Amino acid replacements in a minibinder against a DUF72 protein

The target is a DUF72 domain-containing protein from Agrobacterium vitis.

Target sequence: MLCQLPPSLSFNGEKIEAAFKTMRDADSGRIVIEVRHKSWTSAEATDLLKTYEIDRVLADPAPVWPLEDFKEAPCYVRLHGKPKIYYSSYKDDDISSFSKLLAPDSWCVFDNTASGAAIENALKMKGLMRDGAVANTF

Starting minibinder sequence: VKVVPSDEFDEPLDEEGIIWALRIYNSDNQLIVDAFILKEGDDSMLSIFFIEHGDYKISHDEFLELLKEVLKEYKKQ

A model of the two together, with the target as the first chain:
Amino acid sequence: MLCQLPPSLSFNGEKIEAAFKTMRDADSGRIVIEVRHKSWTSAEATDLLKTYEIDRVLADPAPVWPLEDFKEAPCYVRLHGKPKIYYSSYKDDDISSFSKLLAPDSWCVFDNTASGAAIENALKMKGLMRDGAVANTF
Amino acid sequence: VKVVPSDEFDEPLDEEGIIWALRIYNSDNQLIVDAFILKEGDDSMLSIFFIEHGDYKISHDEFLELLKEVLKEYKKQ
């Protein structure tokens, strides 16, 4: 399960724990979240994710959890484009660098669809990825 | 809110690998939840996207209610 939270949704321990319990009760598999509010940088947020075994999405641009916060290969990556979010095409060197971060079963999604670049970027990534990894534009 | 599963869409699903979808609209007919199941080979994933328009904000209580609604519809699959 991937859940992209509302951009304005701040971390609130009681309210967020209720949501995480709801997600975990509905899905015994891998759950990943993408957050967009700065309050999610707290240790309390990280500890709650760990308690419910919920993984973090690696996003680019990364408004909350930068690449250095990921000690292991991310299981899910969302590429929104930069410098112009949703528009900019990724260069081959950038795609190559991201491909090296992935595990064999990682999902990598290109969300830079507004200029039509996402499909070309996803196809380039697929050419670099190992079997079992997913690259798409959703 | 208006909850529209993919069997109620005006047009069929046309995205390769998407086997189910759900859209939730607010009272102003703005899309606030976009959810789908994507199948890639033997792997599949439910993806849920919460969308805020202009000054419209999704509260913590509304987020939990919308999440429960999505998962209720998902369980029918």
């Amino acid at each position: 399960m991937l859940c992209q939270l509302p951009p304005s949704l701040s971390f609130n321990g009681e309210k967020i724990e209720a949501a995480f319990k709801t997600m975990r009760d509905a899905d015994s598999g891998r759950i990943v979240i993408e957050v967009r509010h700065k309050s999610w940088t707290s240790a309390e947020a990280t500890d709650l994710l760990k308690t419910y075994e919920i993984d973090r999405v690696l996003a680019d641009p990364a408004p909350v959890w930068p690449l250095e916060d990921f000690k292991e290969a991310p299981c899910y990556v969302r590429l929104h484009g930069k410098p112009k979010i949703y528009y900019s095409s990724y260069k081959d060197d950038d795609i190559s660098s991201f491909s090296k971060l992935l595990a064999p079963d990682s999902w990598c999604v290109f969300d830079n669809t507004a200029s039509g670049a996402a499909i070309e970027n996803a196809l380039k990534m697929k050419g670099l990825m190992r079997d079992g990894a997913v690259a798409n534009t959703f | 809110v208006k909850v529209v599963p993919s069997d109620e869409f005006d047009e069929p699903l046309d995205e390769e690998g998407i086997i189910w979808a759900l859209r939730i609209y607010n009272s102003d007919n703005q899309l606030i939840v976009d959810a789908f199941i994507l199948k890639e080979g033997d792997d599949s994933m439910l993806s849920i996207f919460f969308i805020e328009h202009g000054d419209y904000k999704i509260s913590h209580d509304e987020f939990l209610e919308l999440l429960k609604e999505v998962l209720k519809e998902y369980k029918k699959q």

All structures and effects described here are computed, and none rests on a binding measurement.

The first variant carries E15V, L46Y and F50R, and is predicted to bind far worse than the starting design. In that design, binder Leu46 and Phe50 belong to a strand that pairs with the target's N-terminal strand, with Phe50 against target Cys3, Leu5 and Pro6, while binder Glu15 touches target Phe138. The variant cannot be placed reliably. A charged arginine in a nonpolar site is a plausible cause, though the other replacements may contribute. The starting design remains the current lead.

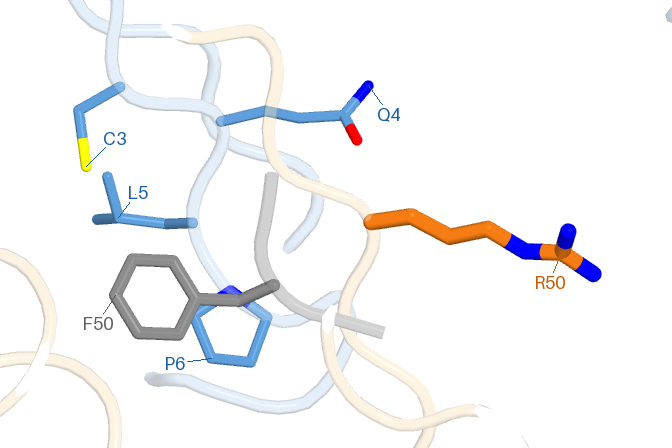
F50R laid onto the earlier pose beside target Cys3, Gln4, Leu5 and Pro6, with the old side chain gray, the new one orange and target residues blue. These views use one predicted model apiece and draw its polar contacts as dashes; the discussion ignores those that don't recur across predictions.

Pairing K2P with H60F is predicted to stabilize the complex. Binder Lys2 had no steady contact, whereas proline rests against target Trp107 and hydrogen-bonds through its backbone to target Cys108. On the binder's helix, Phe60 gives up histidine's contacts with target Ser10 and Asn12, keeps Leu9 and Lys15, and reaches Ile16 and Ala19, a largely nonpolar patch that probably suits a phenyl ring. Binder Val1 also engages the target, while contacts with target Phe138 disappear. Both replacements enter the current lead.

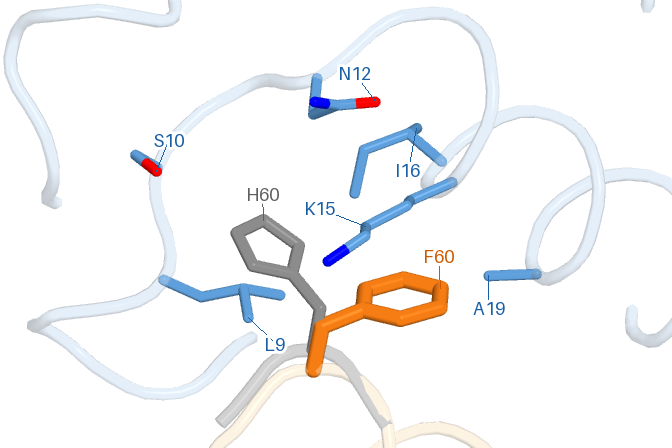
H60F among target Leu9, Ser10, Asn12, Lys15, Ile16 and Ala19.

With S44D, L46H and F60L, predicted affinity is much lower. Binder Leu60 does not reach target Ala19 as phenylalanine did. Binder His46 preserves the backbone pairing but loses leucine's contact with target Met1, and Asp44 loses serine's faint touch on target Trp107. Thinner hydrophobic coverage may explain the drop, and the variant is discarded.

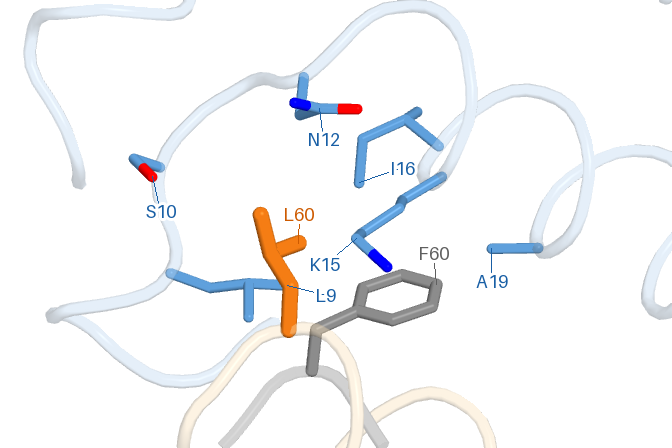
F60L with target Leu9, Asn12, Lys15, Ile16 and Ala19.

The variant with P2K, F9Y and F49Y is predicted to bind worse than the current lead. Binder Tyr9 only grazes target Val109, where phenylalanine made steady contact. Yet binder Tyr49 keeps its neighbors and adds a hydrogen bond to target Arg78, while Lys2 retains target Trp107 and Cys108 and adds a backbone bond to target Ser106. The contacts do not clearly explain the result, and extra hydrogen bonds evidently guarantee no gain.

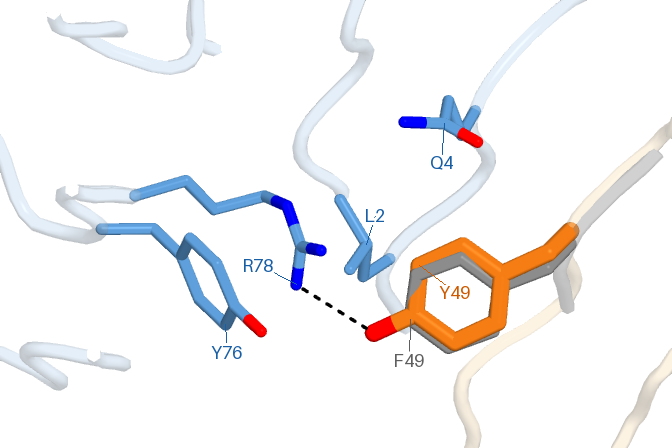
F49Y beside target Leu2, Gln4, Tyr76 and Arg78.

Together, P2I, F49L and F50Q are predicted to destabilize the complex severely. In the current lead, binder Pro2 meets target Trp107, Phe49 lies across target Leu2, Gln4 and Arg78, and Phe50 covers target Cys3 and Pro6. No dependable arrangement emerges for the variant, so its contacts are unknown. Removing adjacent aromatic rings may deprive the paired strand of hydrophobic support.

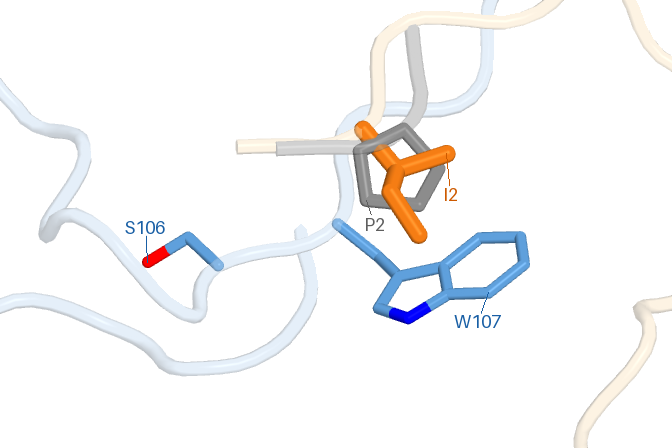
P2I next to target Ser106 and Trp107.

Combining F49N, F50Y and E52T gives much lower predicted affinity. Besides altering the same phenylalanines, this removes binder Glu52, which lies along target Pro6, Pro7 and Ser8 and hydrogen-bonds to that serine's backbone and side chain. Threonine may be too short to do likewise, but the modelled placement is too uncertain to tell which replacement matters.

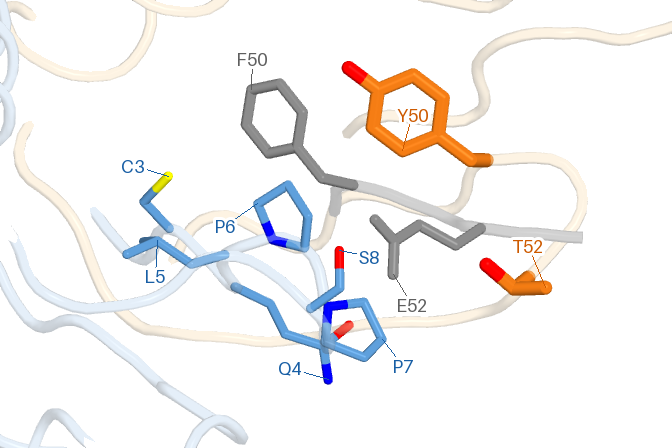
F50Y and E52T laid onto the earlier pose, along target Cys3 through Ser8.

A variant bearing V3I, S6T and L38Y is predicted to bind better. Binder Ile3 occupies valine's site among target Phe110, Ala122, Met125 and Lys126, and its extra carbon may fill the space more fully, although a backbone hydrogen bond to Lys126 goes. Binder Thr6 keeps serine's bonds to target Phe110 but not the one to Asp111. Binder Tyr38 offers target Trp107 an aromatic ring in place of leucine. Elsewhere, binder Asp10 gains a salt bridge with target Arg78 while nearing the like-charged target Asp111. No single replacement can be credited, and all three join the current lead.

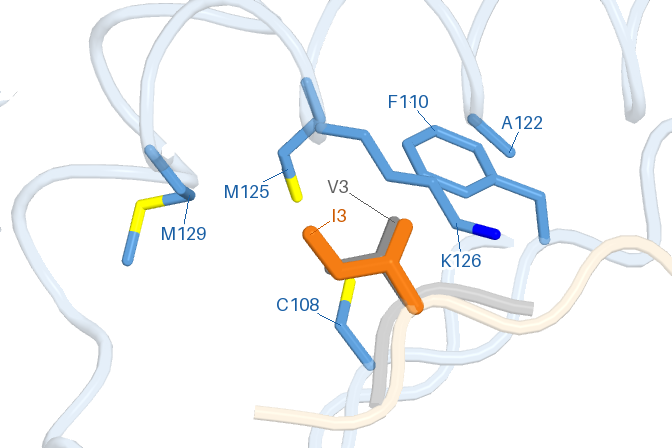
V3I among target Phe110, Ala122, Met125 and Lys126.

Predicted affinity is lower with I3L and K57S. Binder position 57 only brushes target Ser8 with either side chain. Binder Leu3, however, loses target Phe110 and Ala122 and reaches Met129 instead. Leucine is as large as isoleucine but branches farther from the backbone, which suggests that this site is sensitive to shape.

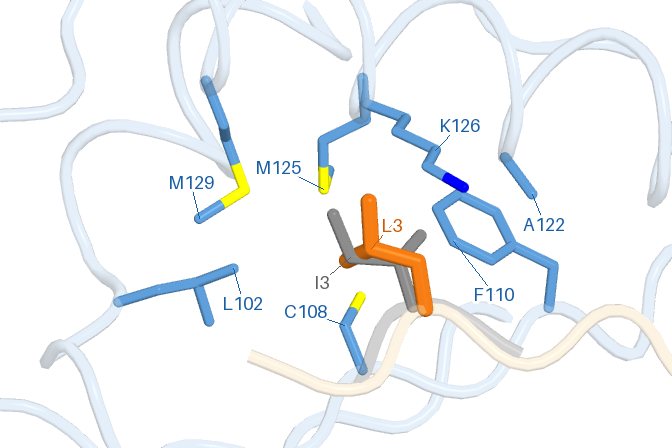
I3L with target Phe110, Ala122, Met125, Lys126 and Met129.

The replacements P5N, E8D and L71F are predicted to destabilize the complex. Binder Pro5 sat against target Ala118, Ile119 and Ala122, a nonpolar surface that the polar asparagine fails to engage. Binder Asp8 loses a marginal touch on target Thr113. Binder Phe71 adds target Met23 to leucine's partners, but binder Val1 and Pro2 lose target Pro104 and Trp107, respectively. Losses along the binder's N-terminal segment seem to outweigh any gains.

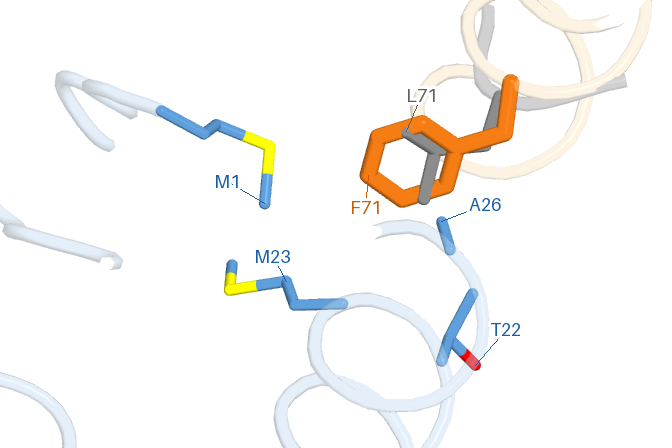
L71F near target Met1, Thr22, Met23 and Ala26.

With F49E and L71N, the design is predicted to bind worse. Binder Glu49 keeps target Gln4 but loses Leu2 and Arg78, and binder Asn71 keeps target Ala26 but loses Met1 and Thr22. Each exchanges a hydrophobic side chain for a polar one that covers less of the target, so either could be responsible.

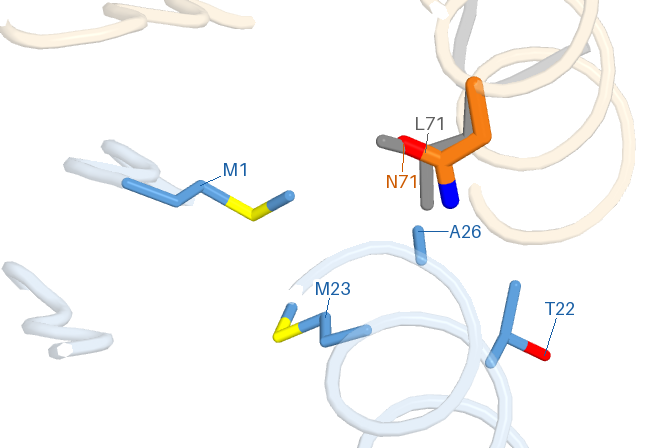
L71N near target Met1, Thr22, Met23 and Ala26.

Introducing D10G, N26D and F49Q leaves predicted affinity about the same. Glycine at binder position 10 removes both the salt bridge to target Arg78 and the likely repulsion from target Asp111, effects that may cancel. Binder position 26 has no steady contact before or after. Binder Gln49 retains only target Gln4, as glutamate did, so the ring there appears dispensable in at least this combination. The current lead is unchanged.

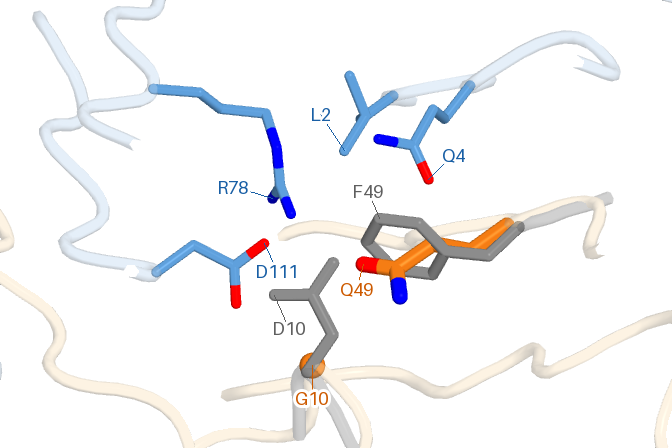
F49Q and D10G with target Leu2, Gln4, Arg78 and Asp111.

The pair P5V and S44R is predicted to bind about as well as the current lead. Binder Val5 loses proline's contact with target Ala122 but holds on to Ala118 and Ile119, which asparagine did not, suggesting that a small nonpolar residue suffices. Binder Arg44, like serine, merely skims target Trp107. This variant is not carried forward.

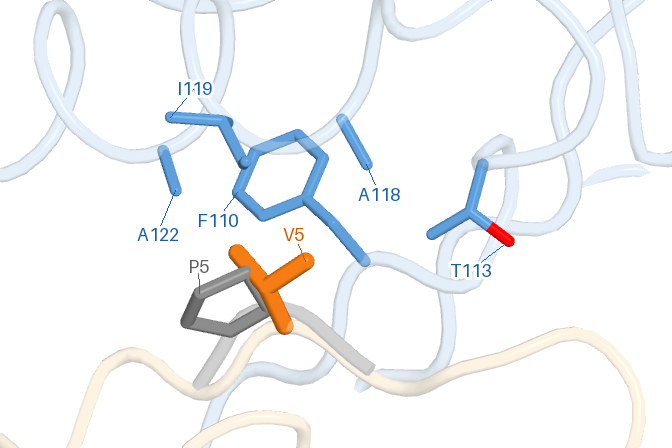
P5V beside target Ala118, Ile119 and Ala122.

A large fall in predicted affinity follows Y38F, L67A and L71E. Binder Phe38 still lies against target Trp107, so the helix is the likelier source. There, binder Leu67 covered target Ala19, Thr22 and Met23, and alanine holds none of them. Binder Glu71 retains only target Ala26, and binder Phe63 and Leu64 lose target Ala19 and Ala18, respectively. The facing helices probably need bulky nonpolar side chains between them.

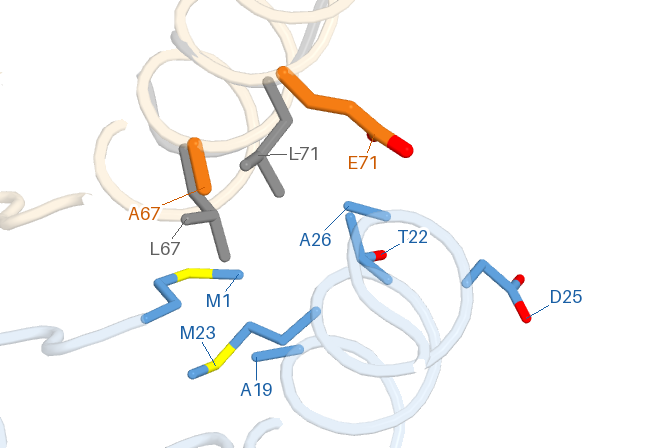
L71E and L67A opposite target Met1, Ala19, Thr22, Met23 and Ala26.

Joining I3L to Y38W is predicted to destabilize the complex. Binder Leu3 again trades target Ala122 for Met129, though this time it keeps Phe110. Binder Trp38 stays against target Trp107, while binder Asp43 loses that contact. Both variants containing Leu3 fall behind, which supports a preference for isoleucine without isolating it.

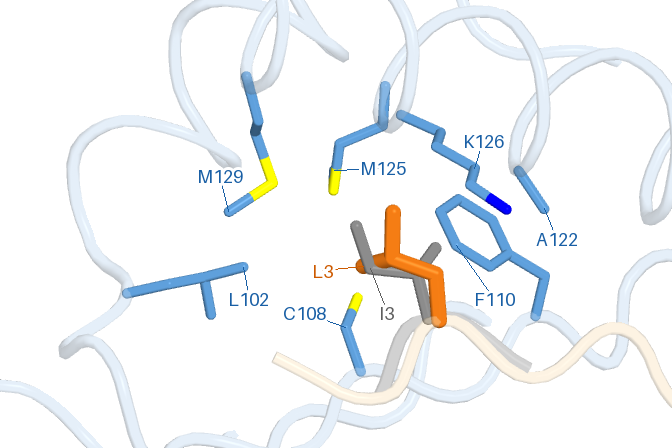
I3L among target Phe110, Ala122, Met125, Lys126 and Met129.

With P5V, D10G and S47A, predicted affinity is higher. Binder Val5 contacts target Ala118 and Ile119, Gly10 sheds aspartate's mixed charge interactions, and Ala47 replaces a polar serine against the nonpolar target Leu2. Nearby, binder Thr6 leaves target Asp111, meets Val109 and forms a backbone hydrogen bond to Thr113, and binder Glu8 reaches target Tyr86. Since P5V and D10G each appeared in a neutral variant, it is tempting to credit S47A, but their partners differed then, and the combination may matter. All three pass into the current lead.

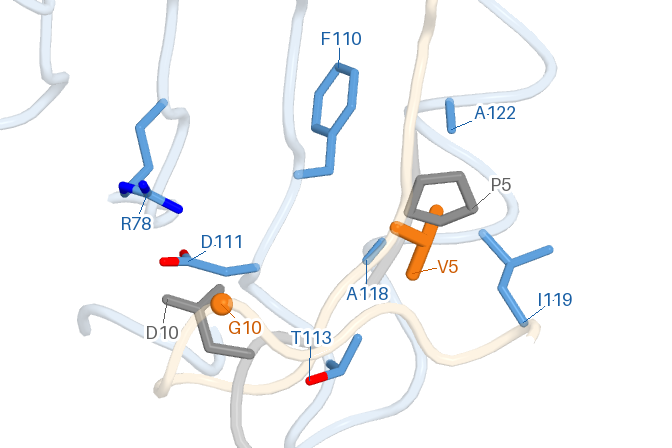
P5V and D10G with target Arg78, Asp111, Thr113, Ala118 and Ile119.

The variant carrying Y38W, F63Y and Y74F is predicted to bind far worse. The contacts offer little explanation: binder Trp38 keeps target Trp107, Tyr63 keeps target Leu5, Pro6, Leu9 and Ala19, and Phe74 meets target Asp27 where tyrosine grazed Ala26. One possibility is that the new hydroxyl at binder position 63 is buried among nonpolar groups without a partner. Binder Asp43 also loses target Trp107, as in the earlier Trp38 variant.

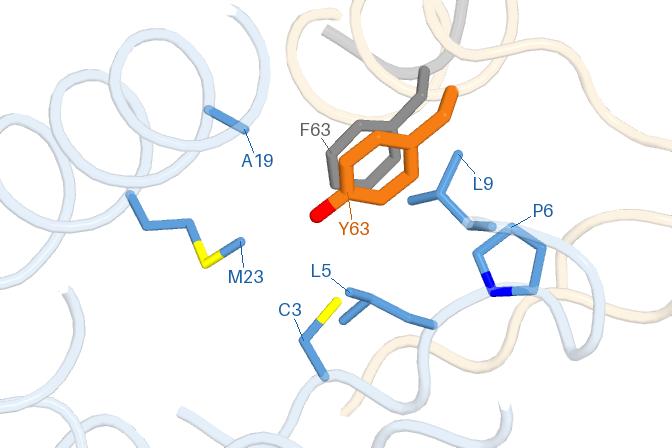
F63Y among target Leu5, Pro6, Leu9 and Ala19.

The set D7E, F49R and F50Y is predicted to destabilize the complex greatly. Binder Glu7 makes firmer contact with target Thr113 than aspartate did. Binder Arg49, however, loses target Leu2 and brings a positive charge close to target Arg78, while binder Tyr50 keeps its backbone bonds but loses target Cys3. Charge repulsion and a hydroxyl in a nonpolar site are both plausible costs.

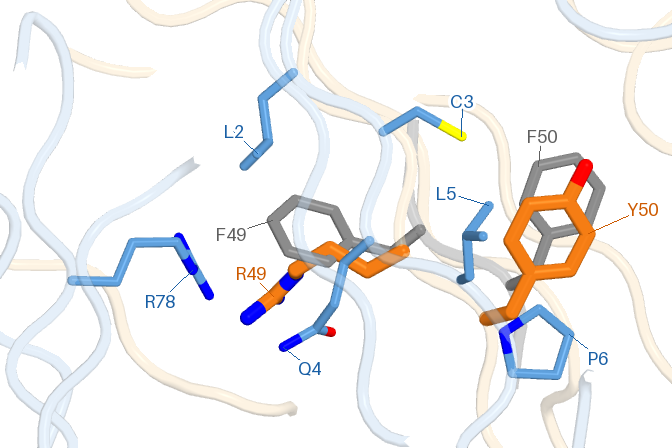
F50Y and F49R along target Leu2 through Pro6, with target Arg78.

Making F60E and K75R lowers predicted affinity. Binder Glu60 loses target Ile16 and Ala19 and touches Asn12, much like the original histidine, and binder Arg75 has only a loose touch on target Ala26, where lysine sat steadily. A new salt bridge between binder Asp61 and target Lys15 apparently does not compensate, and the current lead stands.

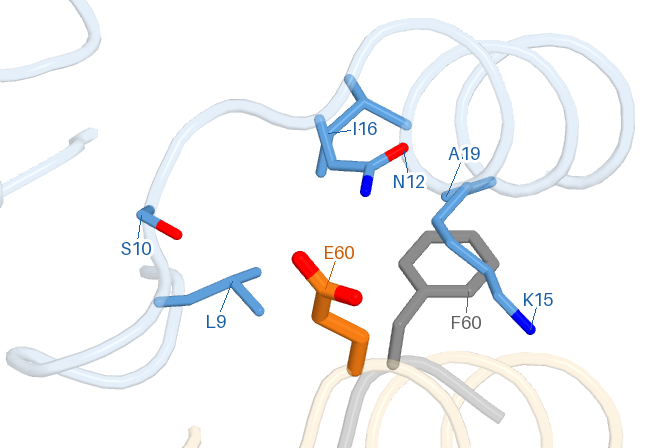
F60E with target Leu9, Asn12, Lys15, Ile16 and Ala19.

The best design overall carries K2P, V3I, P5V, S6T, D10G, L38Y, S47A and H60F. It is predicted to bind far better than the starting design, and its interface is modelled with confidence.

Final sequence: VPIVVTDEFGEPLDEEGIIWALRIYNSDNQLIVDAFIYKEGDDSMLAIFFIEHGDYKISFDEFLELLKEVLKEYKKQ

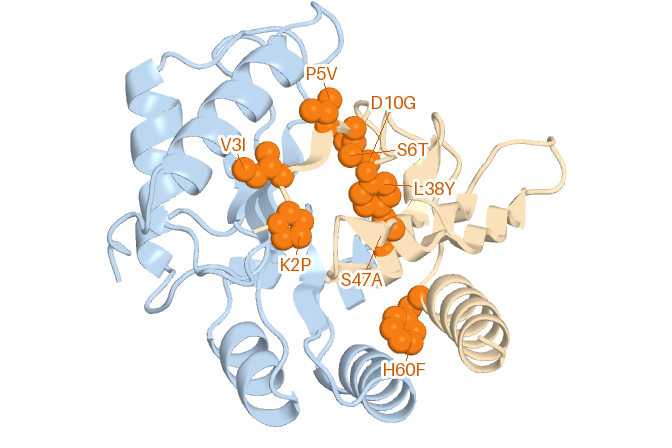
The final complex, with the target pale blue, the binder pale orange and side chains that differ from the start as orange spheres.

The predictions favor a binder that pairs its backbone with two target strands: binder residues 46 to 50 with target Leu2 and Gln4, and binder residues 2 to 6 with target Cys108 and Phe110. Along the first pairing they favor binder Leu46, a small Ala47 and Phe50, followed by Glu52 hydrogen-bonding to target Ser8. Binder position 49 keeps phenylalanine, though glutamine is tolerated in one combination. Along the second they favor binder Pro2, Ile3 between target Phe110 and Ala122, a small nonpolar residue at position 5, and Thr6, with Gly10 in the following loop. Binder Tyr38 and Met45 help cover target Trp107. On the binder's helix, the preference is for phenylalanine at positions 60 and 63 and leucine at 64, 67 and 71, facing the target from Leu5 to Ala26.

The predictions disfavor variants with polar or charged residues at binder positions 50, 60 and 71, alanine at 67, tyrosine at 63, leucine at 3, asparagine at 5, tryptophan at 38, or arginine at 49 beside target Arg78. Because every variant combines replacements, each of these preferences is an inference. Taken together, they point to well-fitted hydrophobic side chains around intact strand pairing as a better guide than added hydrogen bonds or salt bridges.